Redesigning a minibinder against a Moraxella META domain-containing protein

Target, a META domain-containing protein from Moraxella (possibly just one domain of it): MKSACYILMMGVLLTGCTITSPQASINPPVMMTASDWLGGWQIQTPSLTGRDGMPLRLSVGRSIALINGCNHVWADYHAEGGRLVVHDVYSTRMACQPNLMQADSLVVALLKSGLSMQYQEGAWTLTAMLANRPYTFVRLPPTK

Starting binder, 69 residues: DDYDKYIIIKLKVKDKNGNEHSLLVLIPKDDPKNPEVLVAVNEDDVDADAEVTPDGRLRVYIDGDLVYD

The predicted pose of the binder on its target:
């Protein structure tokens, strides 16, 4: 294959016949790294309220933990092809008010469905599909 | 990272009826006498508890019955 590096007439720089294109901020990077999914996430669509009126959040590290839920929820996962693929989900069995338990159940179902990484306008989002409905998590800024 | 806050133990135990349960025991590193037991989120609905004995052993209960010592 010829390099086709004649794209730039006046400054044709052939470095191993490689053609590089500028990356658009809308498309995900070619290779994801752990920094792209590690950290805090909050469901945005729909917005969910946890304990004491606090936002329901996910903490993604080597495992995923639910923050401000009724129960302590813990999920094992791996990252693959732009997704966080959840293997196992574990939970305590405390009773709370029904809306809080329903929110826990929704998050558990979303985790079991898998979370797709999307990169848009310089930011990552996570999307899960449940019953043909999308649910979106937005990345929280780093906190201490 | 919440992973680093705990000693994490995965267990598969059988209750008195022969039913197998997958459990996750979280032992807080800063409070190791207060373990939490998490049950795999599947179709089985059981009450799981754990305690650390005075001599440092982990005990796990399913519906009040000792299943791990």
């Amino acid at each position: 294959m010829k390099s086709a590096c004649y794209i730039l007439m006046m400054g044709v720089l052939l470095t191993g016949c490689t053609i590089t294109s500028p990356q658009a901020s809308i498309n995900p990077p070619v290779m994801m790294t752990a920094s792209d999914w590690l950290g805090g996430w909050q469901i945005q669509t729909p917005s969910l309220t946890g304990r004491d009126g606090m936002p329901l959040r996910l903490s993604v590290g080597r495992s995923i933990a639910l923050i401000n839920g009724c129960n302590h929820v813990w999920a094992d996962y791996h990252a693959e092809g732009g997704r966080l693929v959840v293997h196992d989900v574990y939970s305590t069995r405390m009773a709370c008010q029904p809306n809080l338990m329903q929110a826990d159940s929704l998050v558990v179902a979303l985790l079991k469905s898998g979370l797709s990484m999307q990169y848009q306008e310089g930011a990552w989002t996570l999307t899960a599909m449940l019953a043909n409905r999308p649910y979106t998590f937005v990345r929280l800024p780093p906190t201490k | 990272d919440d992973y680093d806050k705990y000693i994490i133990i995965k267990l598969k135990v059988k209750d008195k009826n022969g039913n197998e349960h997958s459990l996750l025991v979280l032992i807080p590193k800063d409070d190791p006498k207060n373990p939490e037991v998490l049950v795999a989120v599947n179709e089985d609905d059981v009450d799981a508890d754990a305690e650390v004995t005075p001599d440092g052993r982990l005990r796990v209960y399913i519906d009040g019955d000792l299943v791990y010592d």

The site is a stretch of the target's sheet and its flanking loops. The binder's third strand pairs with the target's, Val39 and Val41 making backbone hydrogen bonds to Ser91 and Val89. Binder side chains cover the target's His72, Trp74 and Tyr90, and salt bridges reach its Arg62, Asp76 and Arg93. Edits always refer to the binder. All structures and outcomes here are computed predictions, with no experimental check.

Round 1. Against the target, the I8W/E36A variant is predicted to perform far worse than the running best, here the starting design. Binder Ile8 lies against the target's Trp74, and Glu36 hydrogen-bonds to its His72. A bulky indole may crowd the first contact, and alanine cannot make the second. The variant has no reliable pose, so neither idea can be checked.

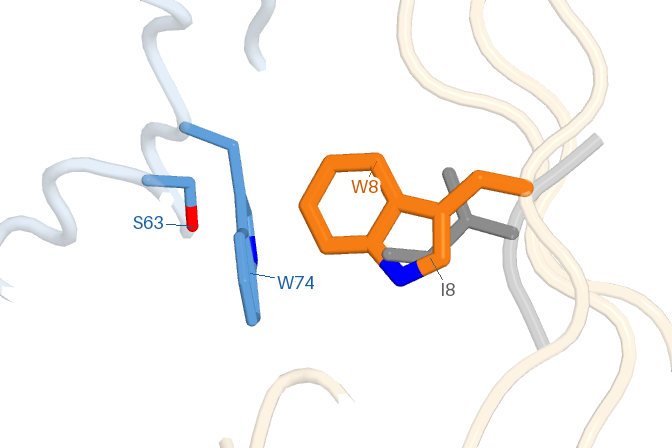
I8W beside the target's Ser63 and Trp74, with the old side chain gray, the new one orange and target residues blue. Throughout, dashed lines are the polar contacts of just the one model drawn; only those that persist from model to model count as bonds in the text.

Round 2. For Y6L, L24F and D45L together, the prediction is severely impaired binding. Binder Tyr6, on the first strand, covers the target's His72 and Trp74; Leu24, on the second, touches Trp74 and Tyr90; and loop residue Asp45 pairs with Arg93. The edits reshape both packing contacts and remove a charge, but with no trustworthy placement, their shares of the damage are unknown.

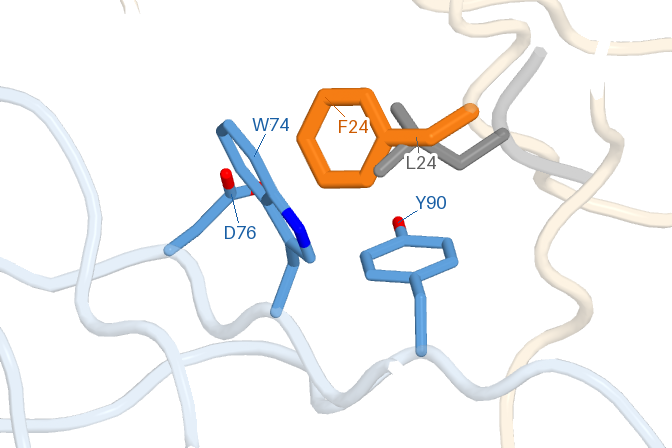
L24F with the target's Trp74, Asp76 and Tyr90.

Round 3. When D1E and L38F are applied, binding should weaken. Phe38 keeps the leucine's contacts with the target's Tyr90, Ser91 and Thr92 and extends to His72, Val73 and Trp74. Glu1, however, gives up the aspartate's salt bridge and hydrogen bond to target Arg62, and neighboring Asp2 leaves Ala65 and Trp74. The loosened N-terminus may cost more than the ring adds, though the ring could itself be a poor fit.

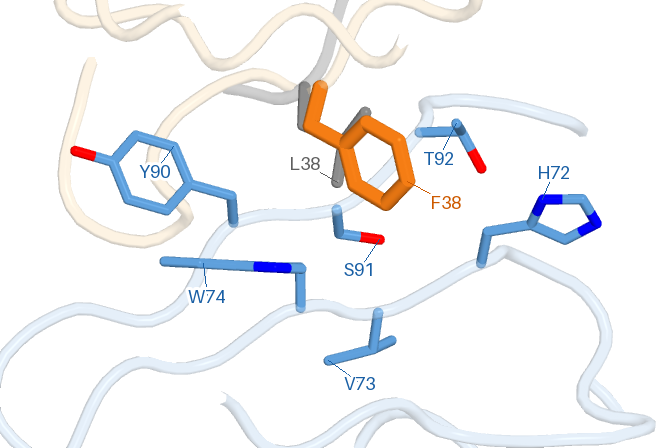
L38F among the target's His72, Val73, Trp74, Tyr90, Ser91 and Thr92.

Round 4. The expected consequence of D2P, E36F and D45P is strengthened binding. Phe36 trades the glutamate's hydrogen bond for packing against the target's His72 and Thr92. Pro2 moves off target Ala65 and Trp74 onto Ser59. Pro45 only grazes Arg93, but binder Asp47 takes over the salt bridge. Added nonpolar contact and stiffer loops are both plausible contributors. All three edits enter the running best.

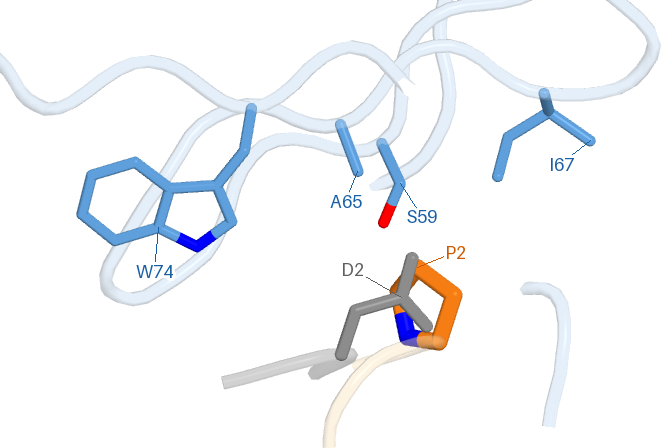
D2P near the target's Ser59, Ala65, Ile67 and Trp74.

Round 5. The S22D form is predicted to grip the target less tightly and is dropped. Serine and aspartate alike merely brush the target's Tyr90 from the second strand, so the contacts do not explain the loss. Aspartate's poor fit to β-strands is one possibility.

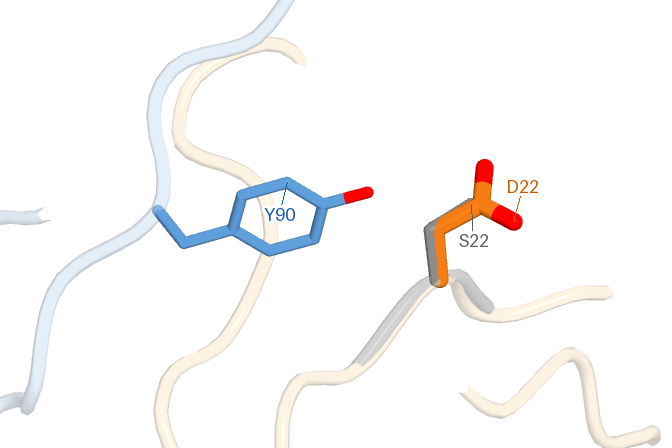
S22D next to the target's Tyr90.

Round 6. Taken together, L24H, V37F and P45A badly hurt modelled binding. Histidine puts a polar ring where binder Leu24 meets the target's Trp74 and Tyr90. Val37 and Pro45 hardly reach the target, so changes there might act through the binder's own shape. No dependable pose emerges to separate these effects.

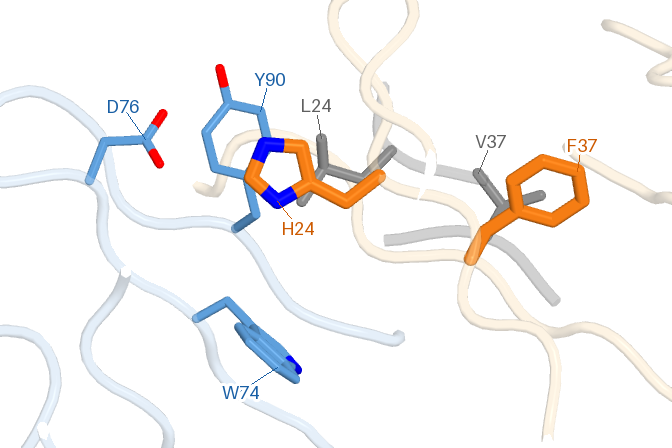
L24H and V37F, with the target's Trp74, Asp76 and Tyr90.

Round 7. The Y3Q/L24A/A40E variant is predicted to perform far worse than the running best. Gln3 leaves the tyrosine's place on target Ala65 and Trp74 to hydrogen-bond with Arg62. Ala24 still touches Trp74 and Tyr90, though with much less side chain. Glu40 brings a negative charge close to the target's Asp88, a likely penalty, although the edit is not tested alone.

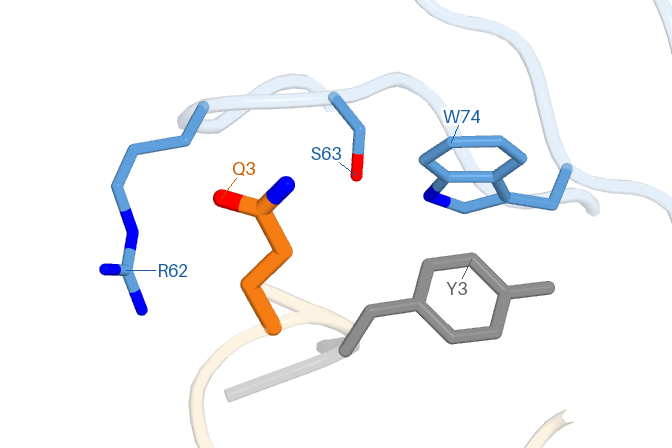
Y3Q with the target's Arg62, Ser63 and Trp74, the old binder laid onto the new pose.

Round 8. The prediction for N42E is severely impaired binding. Asn42, in the loop just past the paired strand, has no steady target contact, and the glutamate only skims the target's Arg51 and Asn68. Yet the pose shifts, with binder Tyr3 losing Ala65 and Val39 losing Arg93. The asparagine may help shape this loop, but the contacts leave the cause open.

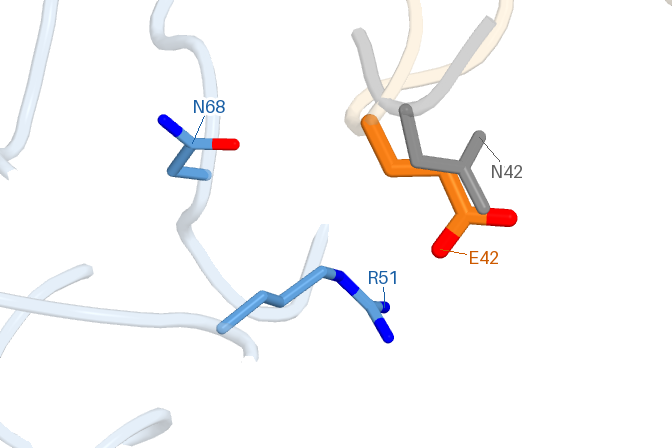
N42E with the target's Arg51 and Asn68, the old binder laid onto the new pose.

Round 9. With A40V applied, binding should stay about the same. Valine keeps the alanine's contact with the target's Tyr90 and also reaches Asp88. There seems to be room for a slightly larger neutral group, which fits the suspicion that charge counts against Glu40. The running best keeps Ala40.

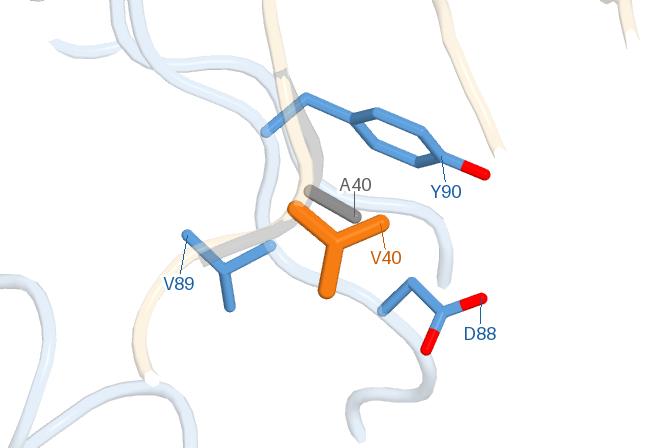
A40V beside the target's Asp88, Val89 and Tyr90.

Round 10. The expected consequence of F36K and L38E is greatly weakened binding. Binder Phe36 rests on the target's His72 and Thr92, while Leu38 sits centrally among His72, Trp74, Tyr90, Ser91 and Thr92. Burying charges on this largely aromatic surface would be costly, which may be why no convincing pose is found.

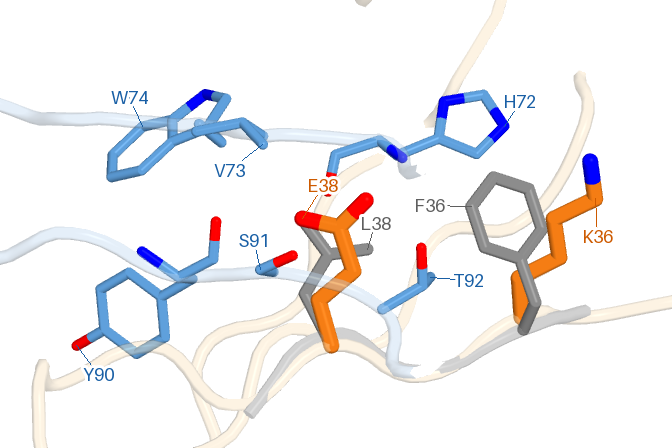
L38E and F36K, laid onto the earlier design's pose, with the target's His72, Trp74, Tyr90 and Thr92.

Round 11. The D44P form is predicted to grip the target more tightly. Neither residue touches the target steadily, so the effect is presumably indirect. The neighboring Pro45 now settles against target Arg93, and binder Asp1 hydrogen-bonds to the backbone of Arg62. Consecutive prolines may hold the loop in a useful shape. D44P is carried forward.

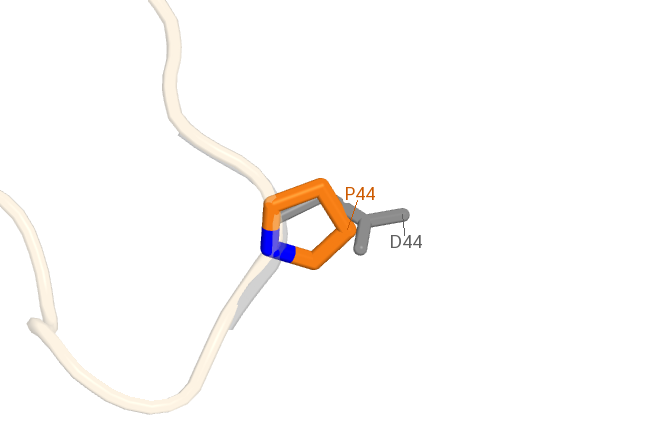
D44P, with no target residue close enough to be drawn.

Round 12. Together, Y3D and L24K help modelled binding. Asp3 gives up the tyrosine's contacts with target Ala65 and His72, lies against Arg62, and hydrogen-bonds to Ser63 and Trp74, while binder Asp1 regains its salt bridge to Arg62. Lys24 leaves Trp74 but still rests on Tyr90 and pairs with Asp76. Lysine offers both a long aliphatic stem and a full positive charge, unlike the phenylalanine, histidine and alanine tried there. Credit cannot be divided, and both edits join the running best.

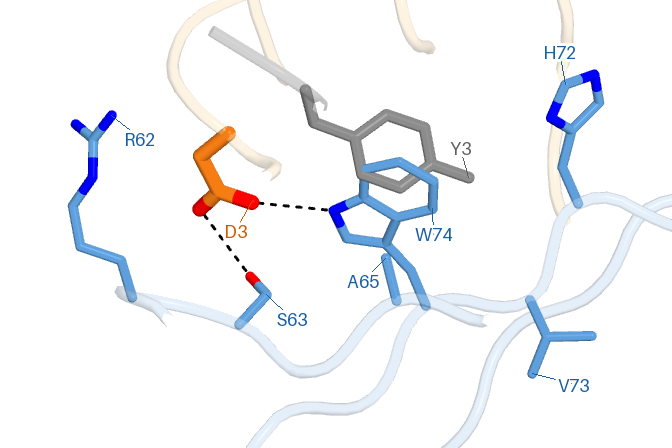
Y3D among the target's Arg62, Ser63, Ala65, His72, Val73 and Trp74.

Round 13. Against the target, the L26I variant is predicted to perform far worse than the running best. Leu26 reaches from the second strand to the target's Trp74, whereas isoleucine makes no steady contact. Binder Asp1 also loses its packing on Gly61 and Arg62 and its hydrogen bond there. The two side chains are isomers, so shape is the likely cause: isoleucine branches closer to the backbone and apparently cannot fill the same space.

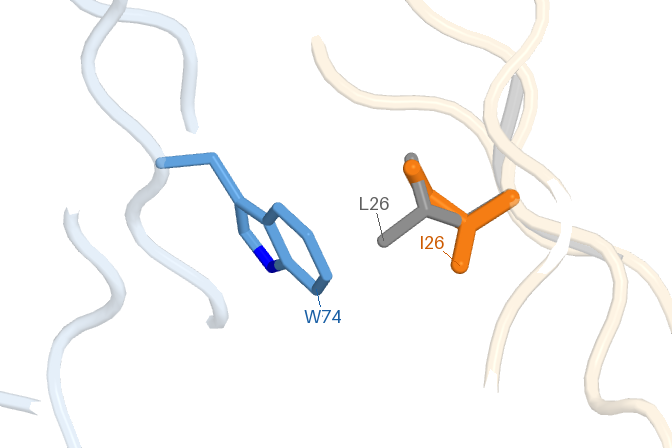
L26I next to the target's Trp74.

Round 14. For K10A, F36W and V46T, the prediction is severely impaired binding. Trp36 spreads from the target's His72 to Thr92 and Met94, but Ala10 forfeits the lysine's salt bridge to Asp76. Thr46 lacks the valine's backbone hydrogen bond to target Arg93, and binder Asp47 loses its salt bridge there too. Losing charge pairs on both sides of the site may outweigh any benefit from the larger ring.

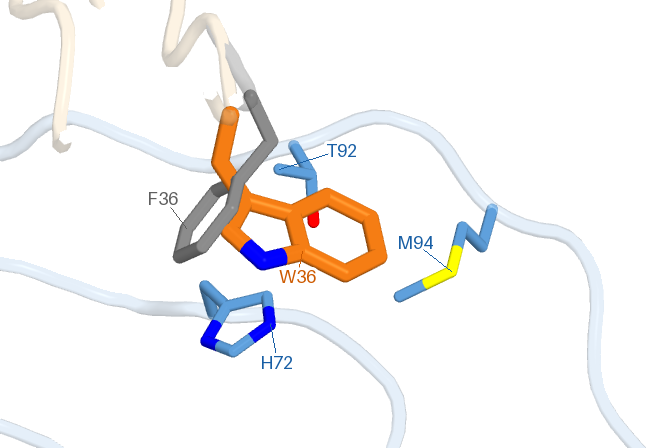
F36W with the target's His72, Thr92 and Met94.

Round 15. When L38F, V41P and A50V are applied, binding should weaken sharply. Binder Val41 pairs through its backbone with the target's Val89, and proline, having no amide hydrogen, could disrupt that pairing. Phe38 again enlarges the central contact, while Ala50, on the fourth strand, has no steady target contact. Proline is the natural suspect, but no credible pose is available to confirm it.

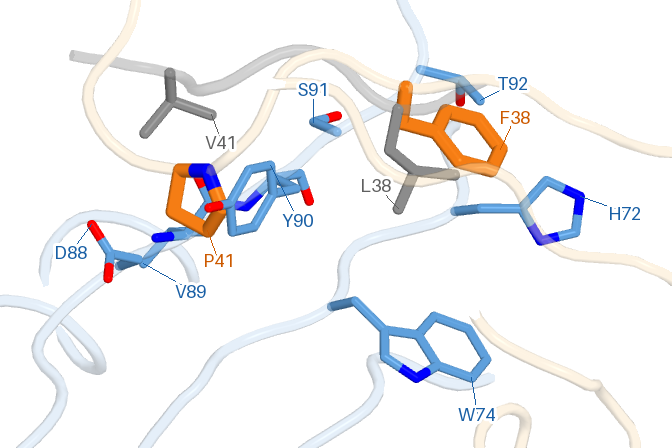
L38F and V41P, laid onto the earlier design's pose, with the target's Trp74, Val89, Tyr90 and Ser91.

Round 16. The expected consequence of V46A is roughly preserved binding. Alanine only grazes the target's Arg93, where the valine makes a backbone hydrogen bond. That bond therefore seems dispensable, and its loss alone is unlikely to explain round 14. The running best keeps Val46.

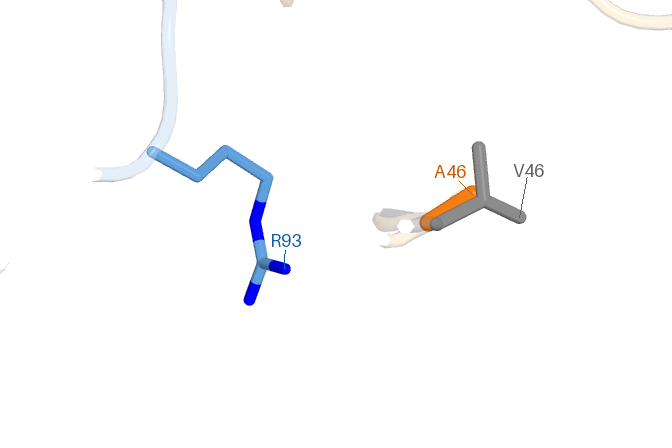
V46A beside the target's Arg93.

The overall best is the round 12 design, carrying D2P, Y3D, L24K, E36F, D44P and D45P. Its interface is modelled with confidence, and it is predicted to bind far better than the start.

Final binder: DPDDKYIIIKLKVKDKNGNEHSLKVLIPKDDPKNPFVLVAVNEPPVDADAEVTPDGRLRVYIDGDLVYD

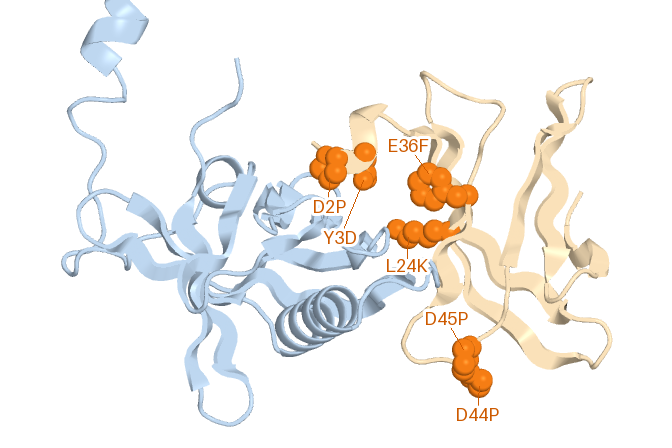
The final complex, target pale blue and binder pale orange, with side chains that differ from the start as orange spheres.

The predictions favor a binder that pairs its backbone at Val39 and Val41 with the target's strand and covers His72, Trp74 and Tyr90 with well-fitted, mostly nonpolar side chains. Leucine at binder position 26 has the clearest support, accompanied by Tyr6, Ile8, Phe36, Leu38 and a small neutral residue at 40. Around that center they favor complementary charge: aspartates at binder positions 1, 3 and 4 by the target's Arg62 loop, lysines at 10 and 24 for Asp76, and Asp47 for Arg93. Prolines suit binder loop positions 2, 44 and 45, though only Pro44 is tested alone.

The single edits to avoid, on these predictions, are isoleucine at binder position 26, glutamate at 42 and aspartate at 22. Combined edits argue more tentatively against charges at 36 and 38 together, an acid facing the target's Asp88, proline at 41, and larger rings at 8, 24, 36 or 38.